User: How can a nanobody grip helices where greasy side chains sit among glutamines and charged groups, covering the former without stranding the latter? The target is a bacteriocin immunity protein from Bacillaceae.

Target: MVLIEDLLNRLRHDSETIEKEMLLDTFNRIFLSQRVEPIFAQQQLIVLNEAYDDSPKKDFRSILVTAKKLAAEREYGIGLNHLLGTILSLASSKKQQNPPHQR

Starting binder: QWQLVESGGGLVQAGGSLRLSCTASGFTGRINIMGWYRQTAGNEREWVAFIQDNGITVYADSVKGRFTISRDNAKNTVYLQMNSLKPEDTAVYYCAALTKRGPTYMSGKIYWGQGTPVTVSS

This is the structural model for those sequences.
């Protein structure tokens, strides 16, 4: 399953198609691929879901910001922290045209 | 002091059903997540299904559509209804619980049951 590539493509071109459930499923699979203990991965999903539910406009970007904070608390490997930074950077560029250079 | 007690395991023919239960007692805090892992000989323990205290469920791809997890919060009990069982579902099934987090988002203790064996014969 190419979840990361699909997510990145949607962030660049079709951000309005990103649903909470899709994003939470993507993060669950990312956490498991990084050897996060499965029941702890569920704890992270609870925190991400709460961030979404508490957001004023149910903005999926709240999930991304929160995921970056969780990674910064050293619950994940360094590679995952960099991946989340890239994802957050793309989400922060919403509504803009594609960058003139590859990131 | 705390206990996770599994029951409902046993021997069943392929295509059959079993219902596992796990009752938690003696915990001093809220149990945030309960669920099931399973393990076959010589392999790492793998997750099966989890349920949050708010009722949200998640399933491993291998059991989705065949297994249903549910929770009775008043009894601190989770159930795993296993339908359309296959020989590859043969494993020792472990109840797991995660209590409320501590001061960081990843704080918390995982509690494990002793396991209940399930054998699915062809």

Reply: All structures and outcomes here come from prediction, with nothing measured. Numbering is sequential, not an antibody scheme. Initially, binder Ile33, Phe50, Leu98 and Ile110 surround target Ile39, while binder Tyr37 hydrogen-bonds to target Glu37. Each mutant is built from and compared with the current lead, beginning with this design.

User: What happens with arginine in place of the binder's Phe50 and leucine in place of Ala97?

Reply: Predicted affinity falls sharply. Phe50, in CDR2, covers target Pro38, Ile39 and Gln42, while Ala97 in CDR3 grazes that isoleucine. The mutant has no reliable placement; burying a charge may contribute.

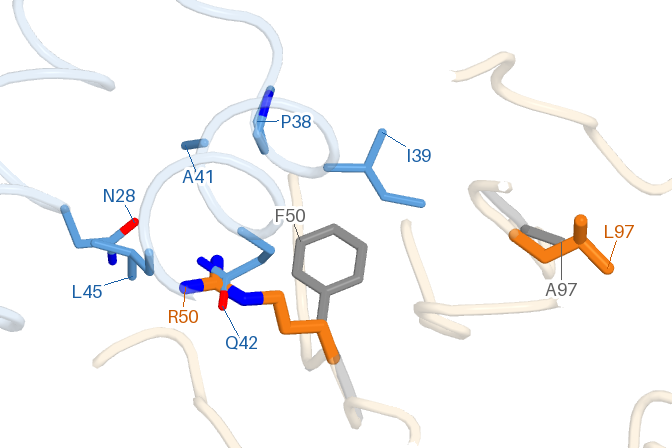
Arg50 and Leu97 are overlaid on the lead's pose near target Pro38 and Ile39, with old side chains gray, new ones orange and target residues blue. Each close-up shows one of several predicted models, with close polar atoms joined by dashes; the text follows the consensus of the predictions, so the two can differ.

User: And tryptophan in place of Phe50, with isoleucine in place of Gly108?

Reply: Predicted binding is reduced. Gly108 in CDR3 skims target Phe40. Both substitutions add bulk and might crowd the interface, though the new geometry is uncertain.

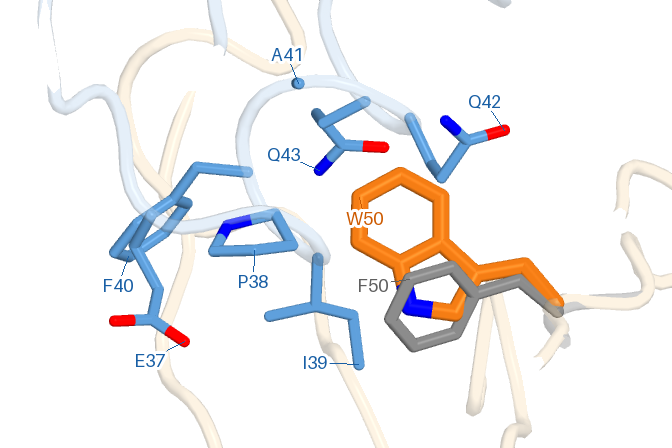
Trp50 is overlaid on the lead's pose beside target Pro38, Ile39 and Gln42.

User: What about methionine in place of both Ile33 and Ile56, and leucine in place of Ile110?

Reply: The predicted effect is strongly negative. Ile33 in CDR1 nestles among target Ile39, Gln42, Gln43 and Ile46; Ile110 in CDR3 meets target Glu37, Ile39 and Phe40. No dependable pose emerges, suggesting hydrophobicity alone is insufficient.

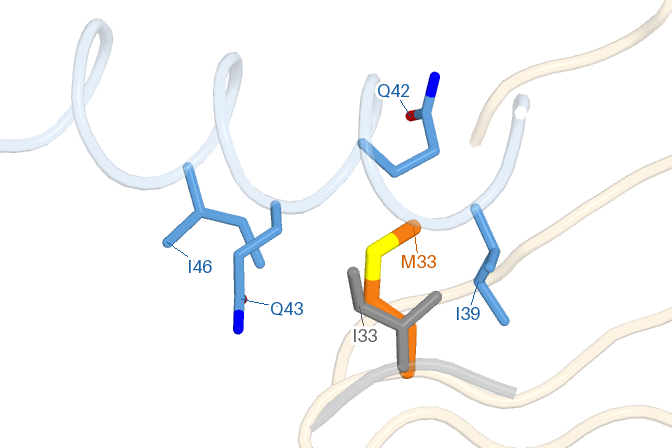
Met33 is overlaid on the lead's pose near target Ile39 and Ile46.

User: Asparagine in place of Ile56 and tyrosine in place of Arg101?

Reply: Predicted affinity decreases. Ile56 only brushes target Asn49, binder Arg101 has no stable partner, and the mutant's placement is unclear, so contacts do not explain this.

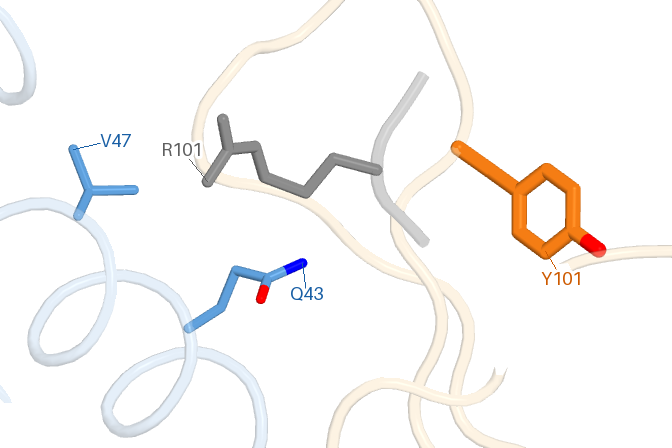
Tyr101 is overlaid on the lead's pose with target Gln43 and Val47.

User: Glutamate in place of Asn32 and glycine in place of Thr104?

Reply: Predicted affinity rises, making this the current lead. In CDR1, Asn32 skims target Gln43 and Ile46, whereas Glu32 rests against that isoleucine, perhaps through its longer reach. CDR3 position 104 trades a faint contact with target Glu73 for one with Glu75. Either substitution could be responsible, and both carry forward.

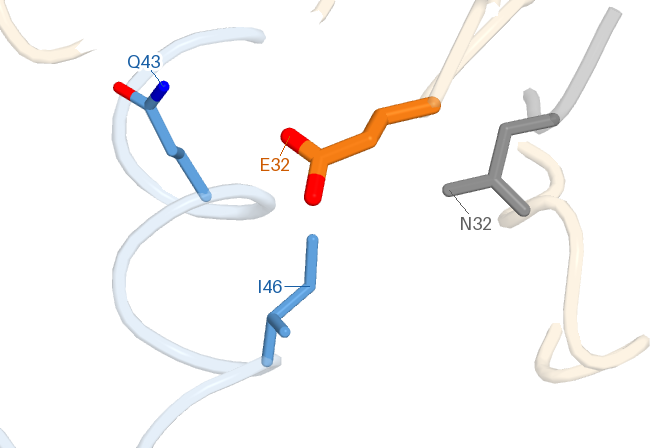
Glutamate in place of Asn32 appears with target Gln43 and Ile46.

User: Serine in place of Ile56 and tyrosine in place of Val58?

Reply: This CDR2 mutant comes out behind in the prediction. Tyr58 lies against target Leu24, Gln42 and Leu45, where valine makes only glancing contacts. However, Ser56 gives up the current lead's packing against target Leu24 and Asn49, possibly outweighing that gain.

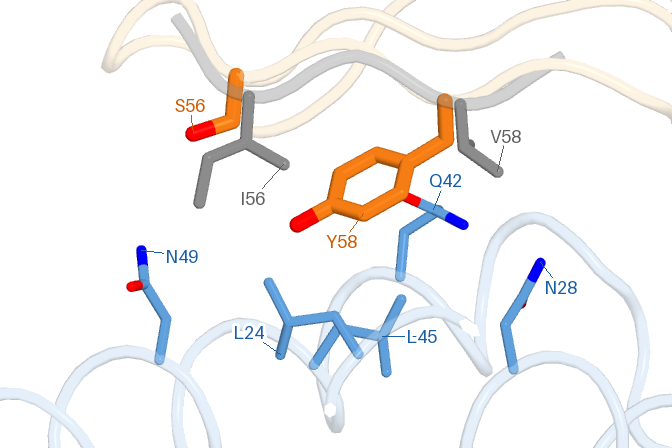
Tyr58 and Ser56 appear with target Leu24, Gln42 and Asn49.

User: Glycine in place of Phe50 and isoleucine in place of Val58?

Reply: Predicted binding is greatly reduced, with no trustworthy pose. Removing the ring plausibly leaves a hollow over target Pro38 and Ile39.

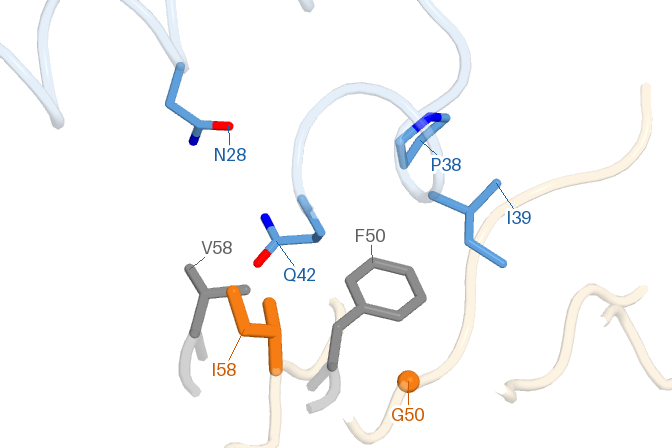
Gly50 and Ile58 appear with target Pro38, Ile39 and Gln42.

User: How about phenylalanine in place of Met106 and methionine in place of Ile110?

Reply: The predicted effect is negative. Met110 keeps isoleucine's partners, while Phe106 exchanges light contacts with target Gln43 and Glu73 through Tyr76 for a brush with Gln44. The rigid ring may fit less readily.

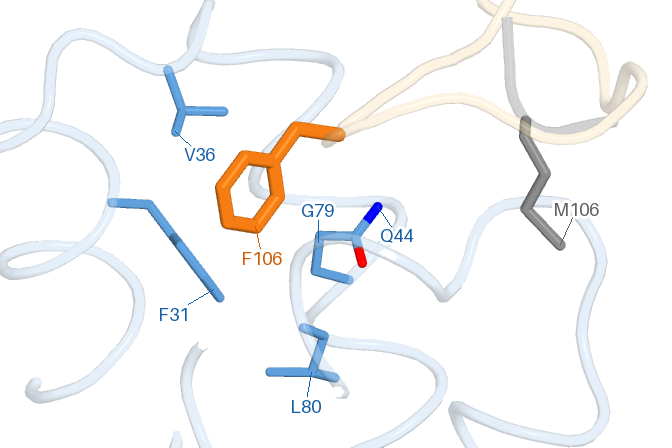
Phe106 appears near target Gln44, with the lead overlaid on the new pose.

User: Serine in place of Ile33, methionine in place of Phe50 and valine in place of Ile110?

Reply: Predicted affinity falls steeply. All three original side chains enclose target Ile39, so shrinking them probably loosens that enclosure. The mutant cannot be placed reliably.

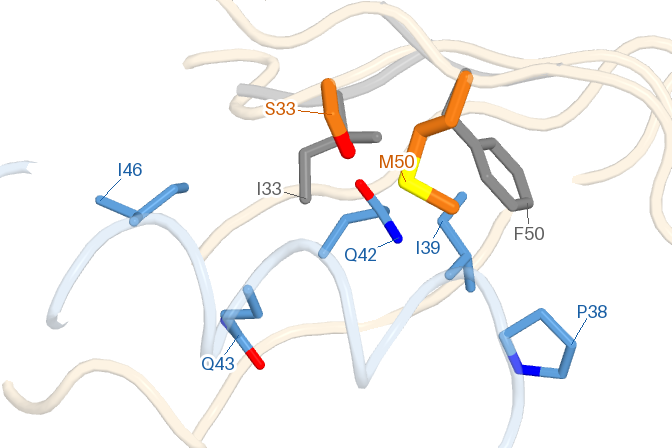
Ser33 and Met50 are overlaid on the lead's pose around target Ile39.

User: Tyrosine in place of Glu32, glycine in place of Asn54 and phenylalanine in place of Met106?

Reply: This comes out far behind in the prediction. In the current lead, Glu32 leans on target Ile46 and Asn54 grazes target Asn49. With every CDR altered and no clear pose, the cause is unresolved.

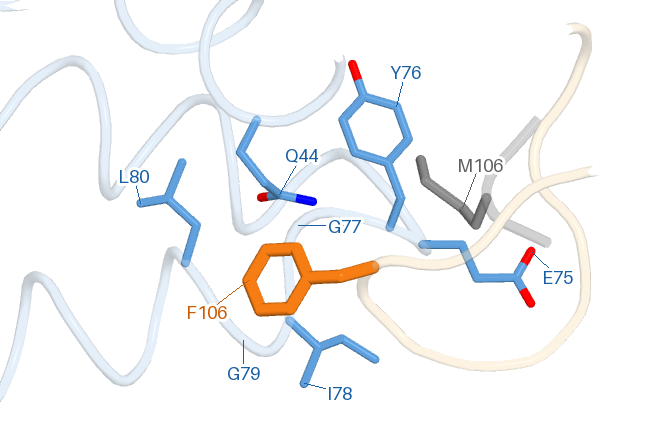
Phe106 is overlaid on the lead's pose near target Glu75 and Tyr76.

User: Leucine in place of Ile33, asparagine in place of Tyr105 and arginine in place of Ser107?

Reply: Predicted affinity decreases. Leu33 retains target Gln42 and Ile46 but loses Ile39 and Gln43, suggesting that branching matters. Asn105 drops tyrosine's faint contacts with target Arg74 and Tyr76, while Arg107 skims target Tyr76 instead of Phe40.

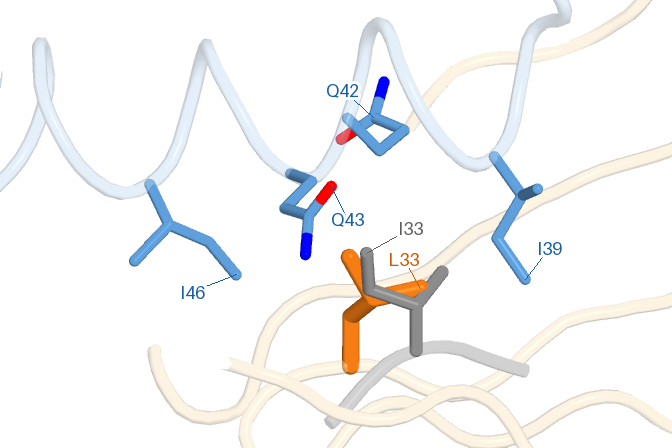
Leucine in place of Ile33 appears with target Ile39, Gln42, Gln43 and Ile46.

User: Lysine in place of Gln52, phenylalanine in place of Gly108 and leucine in place of Ile110?

Reply: Predicted binding is much reduced. Gln52 in CDR2 hydrogen-bonds to the backbone of target Gln42 and touches Ile46. Lysine may replace that amide poorly, but no firm pose separates this from the CDR3 substitutions.

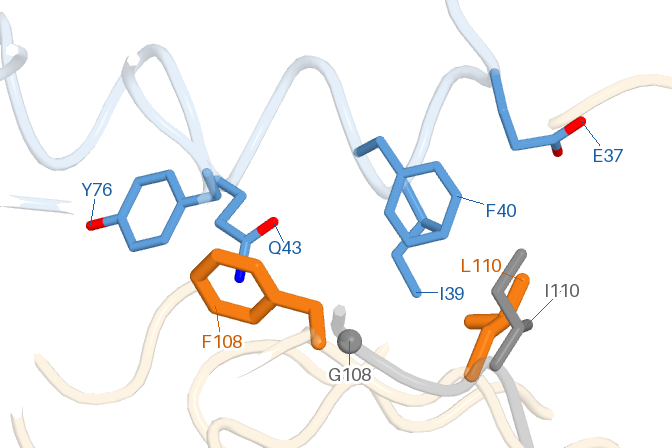
Leu110 and Phe108 are overlaid on the lead's pose near target Ile39 and Phe40.

User: Tryptophan in place of Val58, valine in place of Ala96 and arginine in place of Ser107?

Reply: Predicted affinity falls. Yet Trp58 reaches target Leu24, Asp25 and Leu45 and hydrogen-bonds to Gln42, Val96 sits more snugly against target Ile39, and Arg107 grazes target Phe40 and Tyr76. These added contacts leave the loss unexplained.

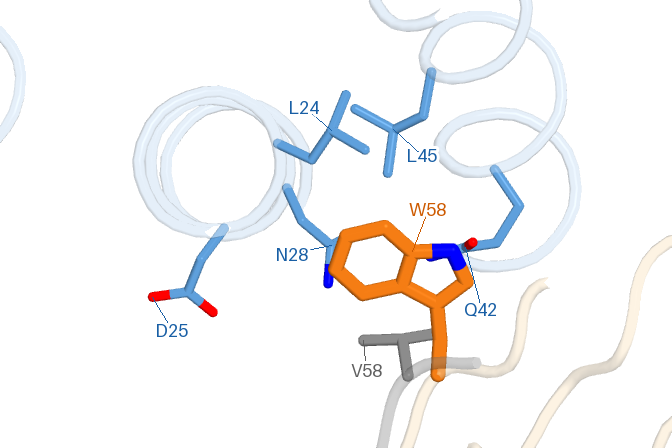
Trp58 appears with target Leu24, Asp25, Gln42 and Leu45.

User: Leucine in place of Ile33 and alanine in place of Gln52?

Reply: There is a large decrease in predicted affinity, and placement is uncertain. Alanine cannot supply glutamine's side-chain hydrogen bond, which may compound altered packing near target Ile39.

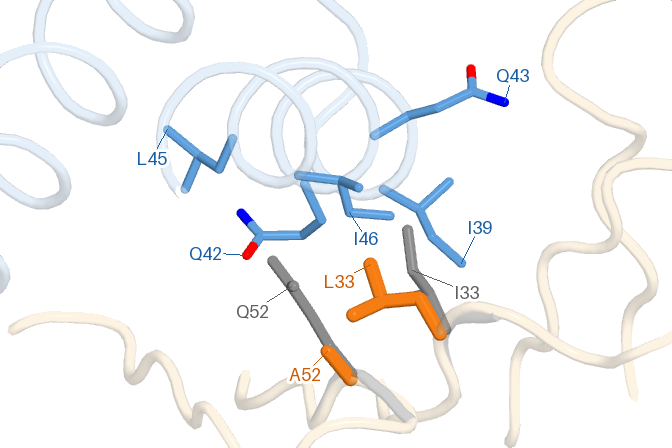
Leu33 and Ala52 are overlaid on the lead's pose near target Gln42 and Ile46.

User: Tryptophan in place of Phe50 and valine in place of Gln52?

Reply: The predicted effect is heavily negative. Both original residues meet target Gln42. A larger ring and a missing amide could spoil that fit, though no convincing pose shows how.

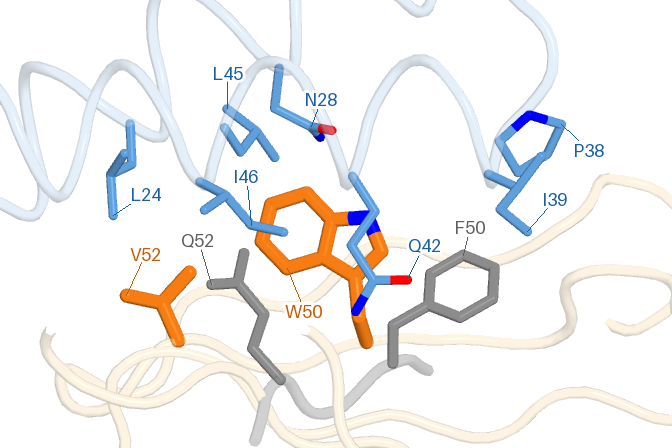
Trp50 and Val52 appear with target Pro38, Gln42 and Ile46.

User: Asparagine in place of Ile33, threonine in place of Leu98 and histidine in place of Tyr105?

Reply: Predicted binding is reduced, and the pose shifts. Asn33 keeps only target Ile39, Thr98 loses target Gln43, and His105 makes only light contacts. Binder Trp47, Ile56 and Met106 gain partners, but Glu32 leaves target Ile46 and binder Phe50 leaves target Pro38. Polar replacements may anchor this patch less well.

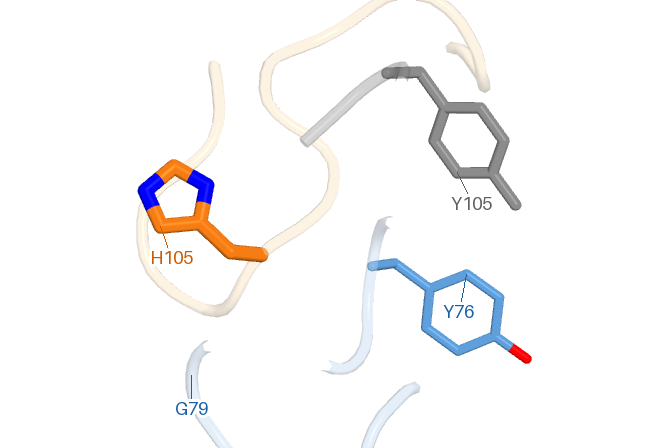
His105 appears near target Tyr76 and Gly79, with the lead overlaid on the new pose.

User: Serine in place of Val58, lysine in place of Gly104 and arginine in place of Gly108?

Reply: Predicted affinity increases greatly, and this becomes the current lead. Ser58 hydrogen-bonds to target Gln42, which valine merely brushes. Lys104 forms a backbone-to-backbone hydrogen bond with target Glu75, while Arg108, like glycine, skims target Phe40. The new bonds plausibly help, but no substitution is isolated.

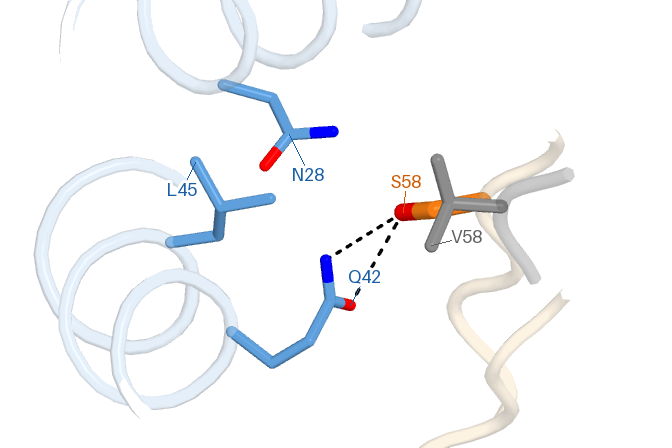
Serine in place of Val58 appears with target Asn28, Gln42 and Leu45.

User: Leucine in place of Phe50, tyrosine in place of Gln52 and phenylalanine in place of Arg108?

Reply: Predicted affinity falls a long way, leaving no credible pose. In the current lead, Gln52 bonds to both backbone and side chain of target Gln42, an arrangement tyrosine is unlikely to reproduce. Leucine also removes the ring covering target Pro38.

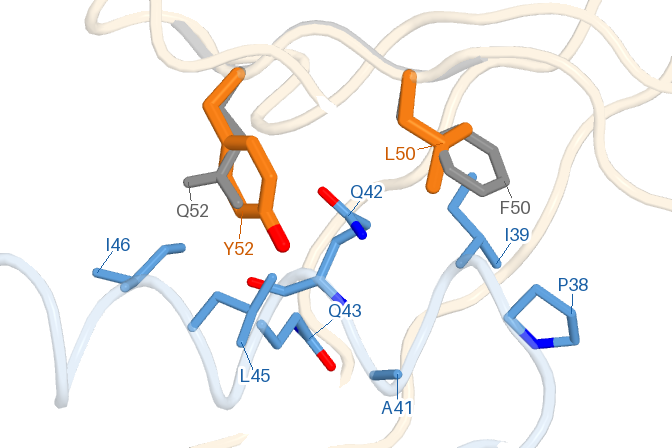
Tyr52 and Leu50 are overlaid on the lead's pose near target Pro38 and Gln42.

User: Threonine in place of Pro103, aspartate in place of Met106 and isoleucine in place of Arg108?

Reply: The prediction puts this CDR3 mutant far behind. Binder Pro103 grazes target Tyr76, and binder Met106 now rests against it. Aspartate probably suits that aromatic surface poorly, though the new contacts are undetermined.

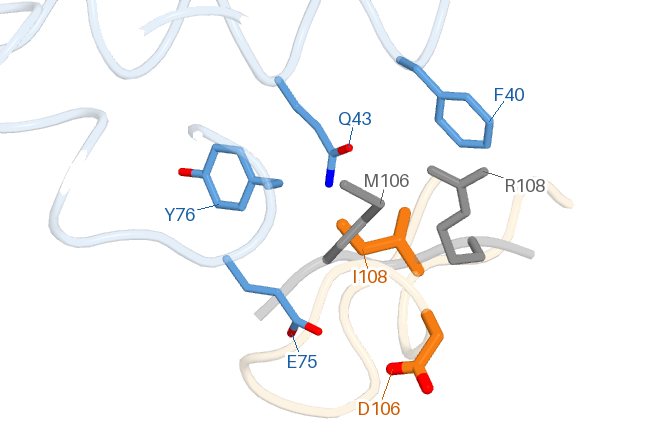
Ile108 and Asp106 are overlaid on the lead's pose near target Phe40 and Tyr76.

User: Which design ranks highest overall?

Reply: The one carrying Glu32, Ser58, Lys104 and Arg108. Its predicted binding is greatly improved over the start, with moderate confidence in the interface.

Final binder: QWQLVESGGGLVQAGGSLRLSCTASGFTGRIEIMGWYRQTAGNEREWVAFIQDNGITSYADSVKGRFTISRDNAKNTVYLQMNSLKPEDTAVYYCAALTKRGPKYMSRKIYWGQGTPVTVSS

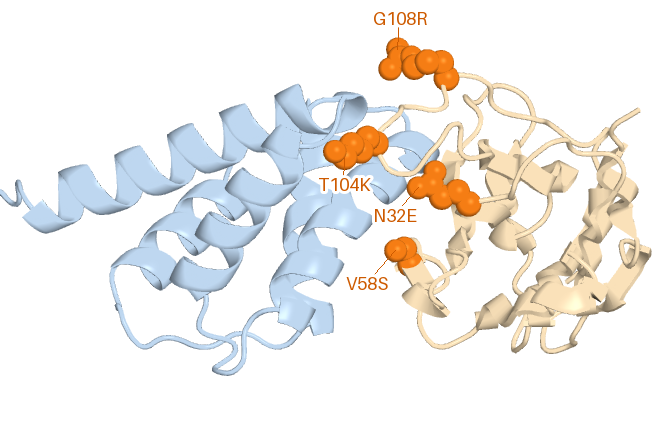
The whole complex shows the target pale blue, the binder pale orange and side chains differing from the start as orange spheres.

User: What does this target want from a binder?

Reply: The predictions favor a closely fitted hydrophobic cluster around target Ile39: isoleucines at binder positions 33 and 110, phenylalanine at 50 and leucine at 98. Around it, binder Glu32 meets target Ile46, binder Ile56 covers target Leu24, and binder Met106 rests on target Tyr76.

They also favor polar partners for target Gln42, namely an amide at binder position 52 and a small hydroxyl at 58, plus a backbone bond from 104 to target Glu75. The binder's framework, never varied, contributes hydrogen bonds from Tyr37, packing from Trp47, and salt bridges from Asp61 and Lys64 to target Arg29 and Asp25, respectively.

Because the substitutions come in groups, these preferences are inferences. The predictions disfavor mutants that reshape the hydrophobic cluster, even conservatively, remove the amide at 52, or enlarge position 58, even when the bulk adds contacts.